Interviewer: A histidine on one of the target's helices meets both contacting helices of the binder. The target is an ArsR family transcriptional regulator from Propionibacteriales, and the binder is a 65-residue minibinder.

Target sequence: MPKPLPVIELAPAGGACCAPLADAPLTAEQAEELAVRLKAIADPTRLRLLSLMLASPGMQACTCDLTEPLGLTQPTITHHLRKLAAAGLVVPERRVGNFTYYRVVSDALTGLAGIFAPVTAT

Starting binder: PHYVPKADQRLFVALAQEGVDLEMDDDAYDELLKQGERAKRNGDPALMATALRRMKIILARKRNQ

Predicted starting complex, target first:
């Protein structure tokens, strides 16, 4: 560990995990990391959260603004946002009172989208 | 009309908040949150009572870790 390289998901290198699957067989570690991210989005509520946030200015939303469109309680929304955050797909940006604004980590989503790309893209 | 007692709705919100505070990430807990939200939305008091009981159990287990 001689160099101070970014090894924390705070780094905006989410796309670094996510070469196309067709490029090479995944290592076990790569497969586990990818599966964590895929499991985080494989949920109807979390997909709806991401969809609303991506459509919002700055790709962010306050927990307070998500309750009505989703028909969910605020702690349920916070629970789902924390699961997305643990997978590196959103980050808490700022707080206003008891409400937290989360922002989508767009590089992480772009990286996931690319895993299904053909290796010899035309 | 609300078929789920108001006290049970308030308890559901409180238990869901406790899950946030405990950083619950269990898939079984996810299903219980979905059950409680569905029971609240659809006015199903029996489903709500079941979800609350099971949430209490899983949260108590987490609290003891």
């Amino acid at each position: 560990m001689p160099k101070p390289l970014p090894v924390i998901e705070l780094a905006p290198a989410g796309g670094a995990c996510c070469a196309p699957l067709a490029d090479a067989p995944l290592t076990a570690e790569q497969a586990e990391e990818l599966a964590v991210r895929l499991k985080a989005i494989a949920d109807p509520t979390r997909l709806r959260l991401l969809s609303l946030m991506l459509a919002s200015p700055g790709m962010q939303a306050c927990t307070c603004d998500l309750t009505e469109p989703l028909g969910l309680t605020q702690p349920t929304i916070t629970h789902h946002l924390r699961k997305l955050a643990a997978a590196g797909l959103v980050v808490p940006e700022r707080r206003v009172g008891n409400f937290t604004y989360y922002r989508v980590v767009s590089d992480a989503l772009t990286g996931l989208a690319g895993i299904f790309a053909p290796v010899t893209a035309t | 009309p609300h078929y789920v007692p108001k006290a049970d709705q308030r308890l559901f919100v409180a238990l869901a908040q406790e899950g946030v505070d405990l950083e619950m990430d269990d898939d079984a807990y996810d299903e219980l949150l979905k059950q409680g939200e569905r029971a609240k939305r659809n006015g199903d008091p029996a489903l709500m009572a079941t979800a609350l009981r099971r949430m209490k159990i899983i949260l108590a287990r987490k609290r003891n870790q």

What surrounds that histidine?

Designer: The target's H79 shares its helix with P75, T76 and K83, just after a loop carrying L72 and T73. D43 and R46 lie nearby. All structures and changes in binding here are computed, not measured.

Interviewer: The first trial is D25N, in a binder loop. What happens?

Designer: D25 has a backbone hydrogen bond to the target's K83. The swap scores level with the start, which remains the running best. N25 only grazes K83, so that bond seems to matter little.

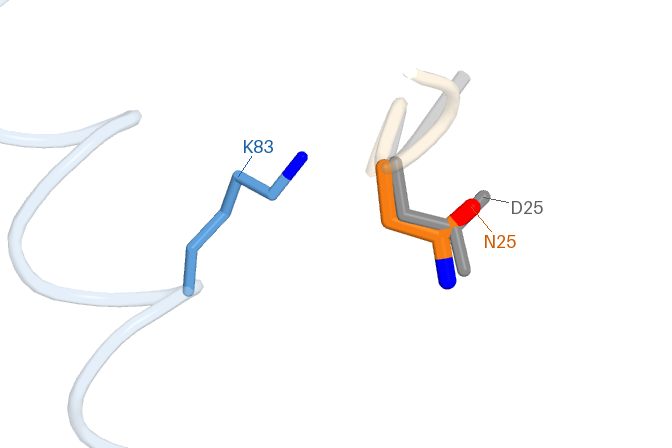
D25N beside the target's K83, with the old side chain gray, the new one orange and target residues blue. Only one of the repeated predictions is pictured each time, with dashes for its possible hydrogen bonds; some don't hold up in repeat predictions, and the text doesn't count them.

Interviewer: What about E37L with K40R, in the binder's second helix?

Designer: E37 packs against the target's L72, T73 and T76, and hydrogen-bonds to both threonines and the T73 backbone. K40 rests on T73. The pair scores far below the start, with no reliable placement on the target. Leucine cannot make those bonds, but this trial cannot separate the two swaps.

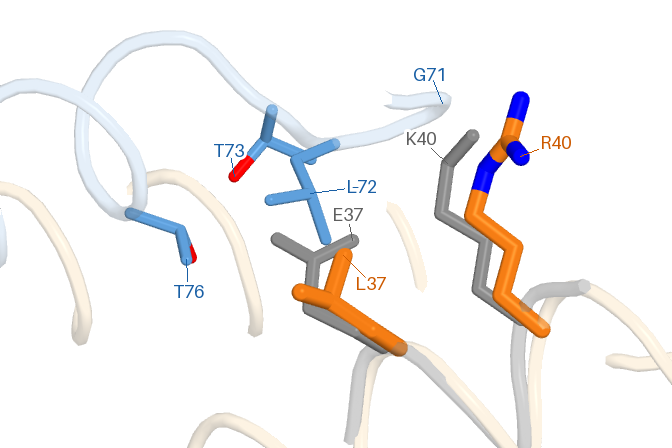
E37L and K40R overlaid on the earlier pose, near target L72, T73 and T76.

Interviewer: And E37T alone?

Designer: It replaces the glutamate that bonds to both target threonines, and scores below the start. The binding pose becomes uncertain. Threonine is polar, but probably too short to reach those partners.

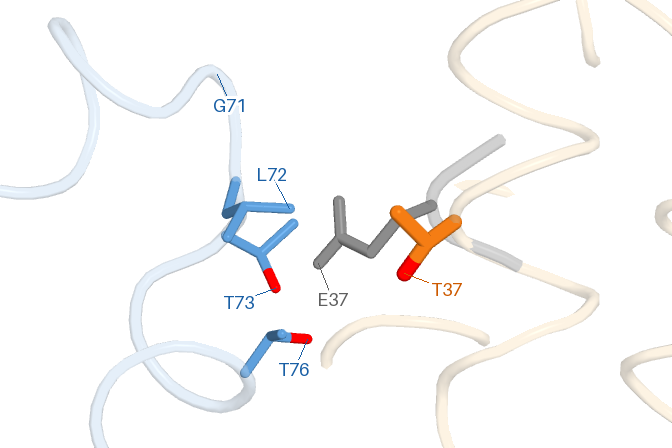
E37T overlaid on the earlier pose, near target L72, T73 and T76.

Interviewer: How does Q17P do, in the first helix?

Designer: Q17 lies against the target's P75. This variant scores far below the start and has no dependable pose. Proline lacks a backbone amide hydrogen and may distort the helix facing P75.

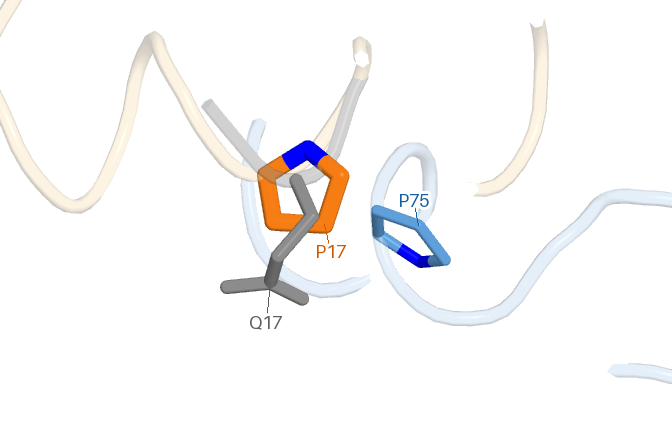
Q17P overlaid on the earlier pose, beside target P75.

Interviewer: What does E37L do by itself?

Designer: With the glutamate's threonine contacts removed and K40 kept, it scores far below the start, again without a convincing pose. So E37L is enough to cause a large drop, presumably because leucine leaves the target's polar groups unpartnered.

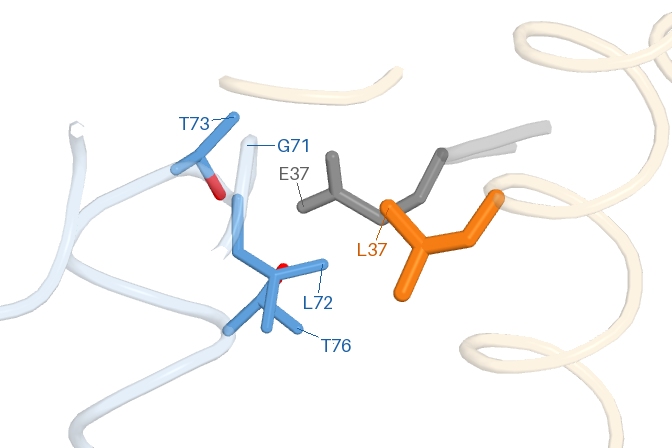
E37L near target L72, T73 and T76.

Interviewer: Next is M24T, in the binder's loop.

Designer: M24 only brushes the target's H79, and the swap scores below the start. T24 is just as peripheral, but the binder's D30 loses its salt bridge to the target's K83. The loop may shift, though the contacts don't settle the cause.

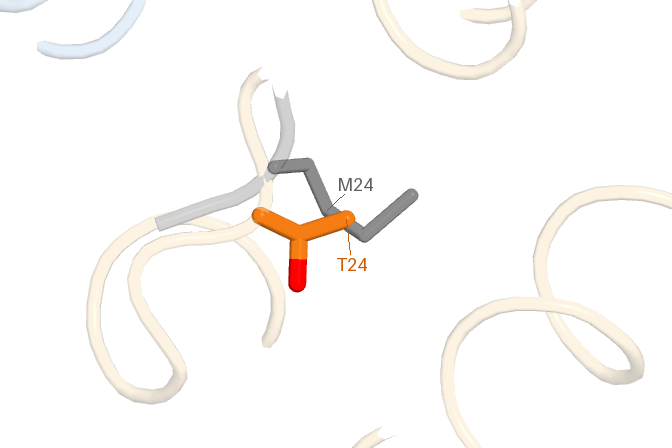
M24T, with no target residue close enough to draw.

Interviewer: What about E37F?

Designer: An aromatic ring replaces the carboxylate at the target's T73 and T76. It scores far below the start, with no clear docking position. Extra bulk apparently cannot substitute for hydrogen bonds.

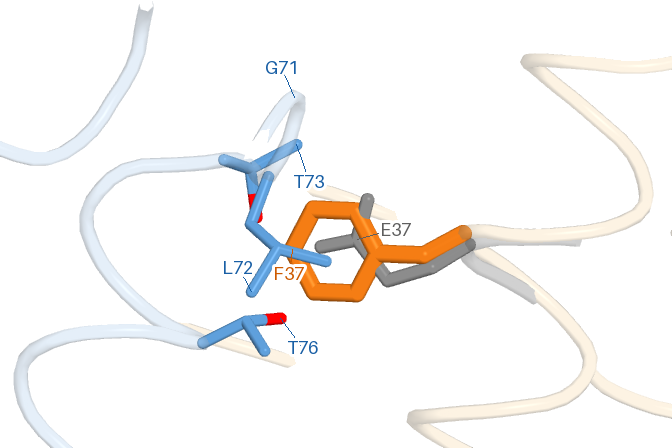
E37F overlaid on the earlier pose, near target L72, T73 and T76.

Interviewer: And E37A?

Designer: The side chain that reached the target's L72 and both threonines shrinks to a methyl group. This too scores far below the start and yields no trustworthy pose. Alanine is unlikely to clash, which points to the missing glutamate contacts as the cause.

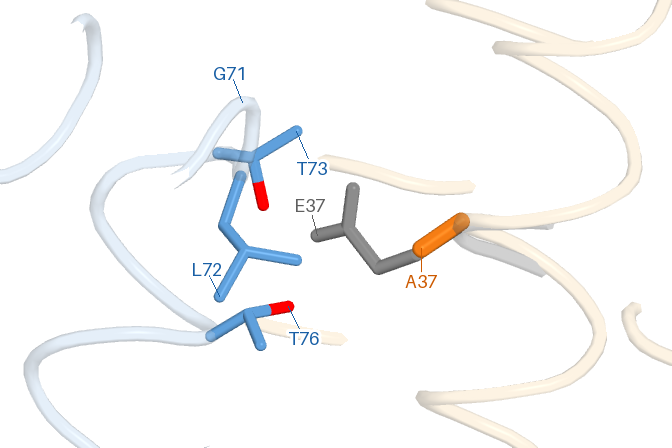
E37A overlaid on the earlier pose, near target L72, T73 and T76.

Interviewer: Back in the binder's loop, what does E23D do?

Designer: E23 hardly reaches the target's R82. The variant scores about even with the start and is not kept. D23 does form a salt bridge with R82, but competition from water may leave little net benefit.

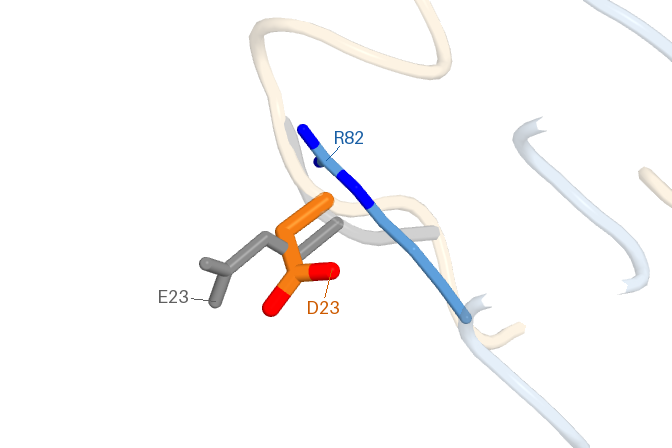
E23D beside target R82.

Interviewer: How does Y29W fare, in the second helix?

Designer: Y29 packs against the target's H79. The swap scores above the start and becomes the running best. Yet W29 only skims H79 here, and the binder's D30 loses its bridge to K83. These contacts don't explain the gain.

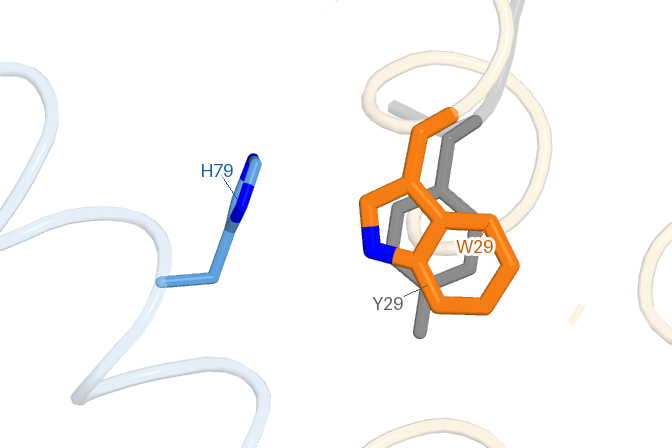
Y29W beside target H79.

Interviewer: On that background, what about K34M?

Designer: K34, in the same helix, forms a salt bridge with the target's D43. The swap scores above the running best and is carried forward. M34 packs against the target's L72 and H80, while the binder's D30 regains its packing and salt bridge with K83. A flexible, nonpolar side chain seems to suit this spot better than a charge.

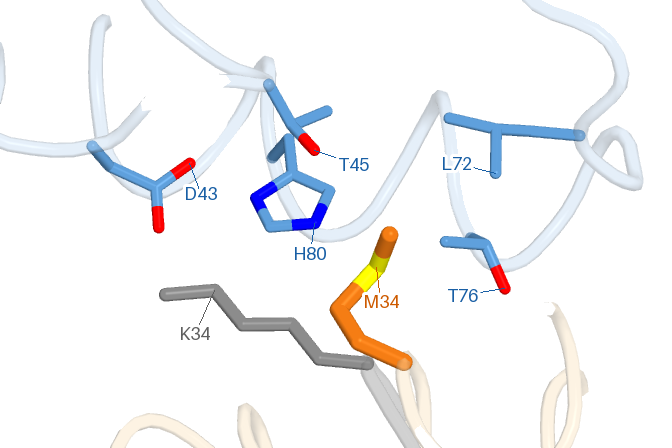
K34M among target D43, T45, L72, T76 and H80.

Interviewer: Then L33M with E37Q?

Designer: L33 sits on the target's H79, and E37 bonds to T73 and T76. Together the swaps score below the running best. M33 touches T76 and H79. Q37 still packs on L72 and T76, but leaves T73, leans on H80 and hydrogen-bonds to T45 and H80. The binder's M34 moves from L72 to D43, and D30 moves away from D43 and loses its K83 bridge. Losing the original hydrogen bonds may be the cost, though neither swap is isolated.

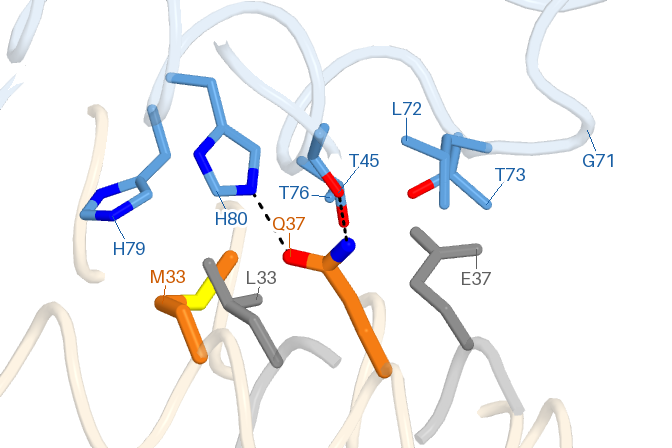
L33M and E37Q near target T45, L72, T73, T76, H79 and H80.

Interviewer: What happens with E37K?

Designer: The charge facing the target's T73 and T76 is reversed. It scores far below the running best, and no pose is predicted with confidence. Lysine has the reach, but cannot accept hydrogen bonds as a carboxylate does.

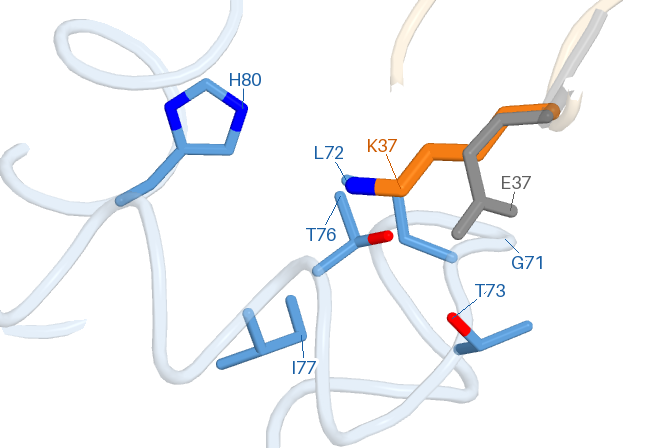
E37K overlaid on the earlier pose, near target L72, T73, T76 and H80.

Interviewer: And A46E, in the binder's third helix?

Designer: A46 has no lasting contact with the target. The variant scores on a par with the running best and is set aside. E46 makes no steady contact either, which probably explains that, although the binder's D30 stops packing on K83.

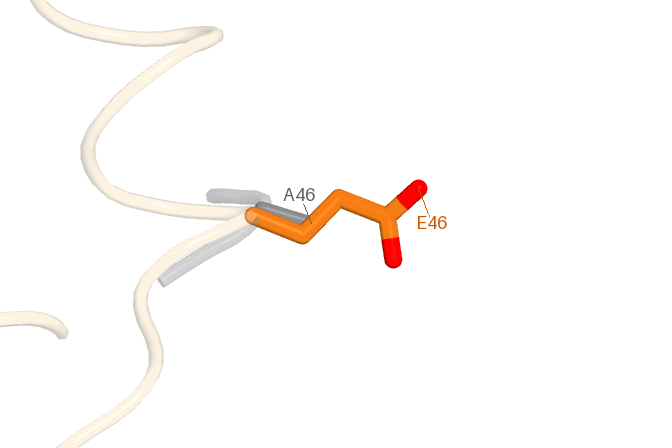
A46E, with no target residue close enough to draw.

Interviewer: What about V13I with Q17W, in the first helix?

Designer: In the running best, V13 touches the target's T73 and P75, and Q17 touches P75. The pair scores above that design and replaces it. I13 keeps the same partners, while W17 spreads across Q74, P75 and T78. Covering more surface around the proline plausibly helps, but neither swap can be credited alone.

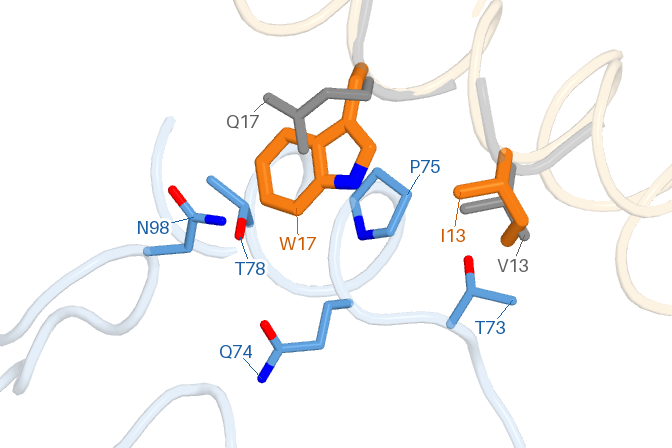
V13I and Q17W near target T73, Q74, P75 and T78.

Interviewer: How does D21N do, in that same helix?

Designer: D21 makes no steady target contact. The swap scores much the same as the running best and is not adopted. N21 also stays clear, so the charge here seems unimportant.

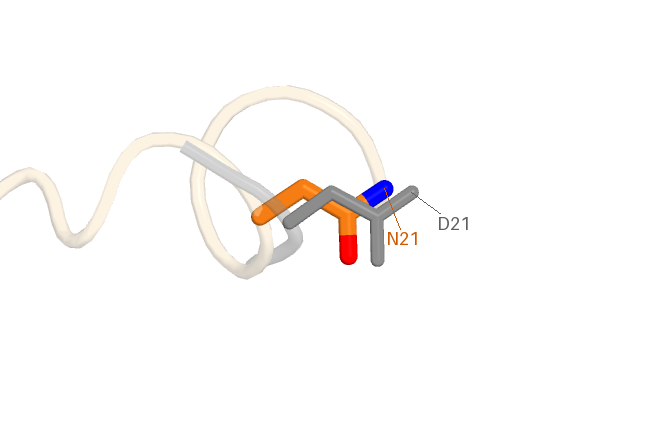
D21N, with no target residue close enough to draw.

Interviewer: And D21N combined with K40I?

Designer: D21 is off the interface, while K40 rests on the target's T73. The pair scores level with the running best, which stays. N21 remains out of contact and I40 barely meets T73, suggesting that the lysine's packing is dispensable.

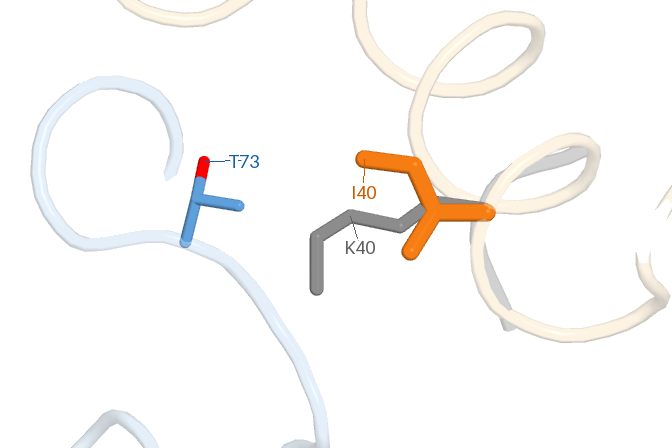
K40I beside target T73.

Interviewer: Which design is best overall?

Designer: The one carrying Y29W, K34M, V13I and Q17W. It scores far above the start for predicted binding, with a confidently modelled interface.

Final binder: PHYVPKADQRLFIALAWEGVDLEMDDDAWDELLMQGERAKRNGDPALMATALRRMKIILARKRNQ

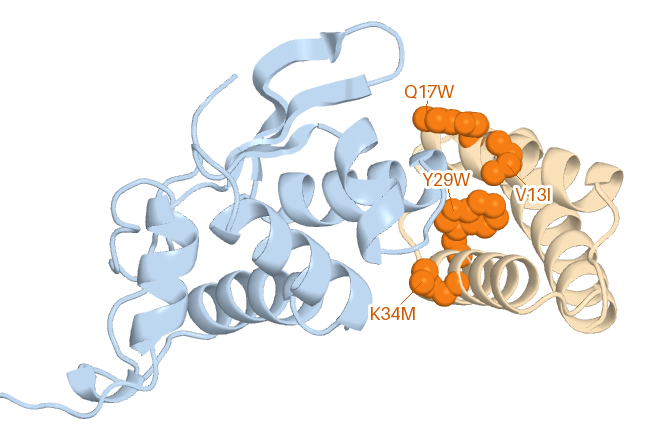
The final complex, with the target pale blue, the binder pale orange and side chains that differ from the start as orange spheres.

Interviewer: So what does this target want from a binder?

Designer: The predictions favor glutamate at binder position 37, hydrogen-bonding to the target's T73 and T76. Every replacement scores lower, though glutamine appears only alongside another swap.

They also favor nonpolar cover along the target's helix: the binder's I13, A16, W17 and V20 around P75, and W29 and L33 on H79, where the tryptophan does pack in the final model. Methionine at binder position 34, against the target's L72, is preferred to lysine. The binder's D30 pairs with the target's R46 and K83, though no swap tests it directly.

The changes tried at binder positions 21, 23, 25 and 46 make little difference, as does K40I. The predictions argue against proline at 17, threonine at 24 and, above all, giving up the carboxylate at 37.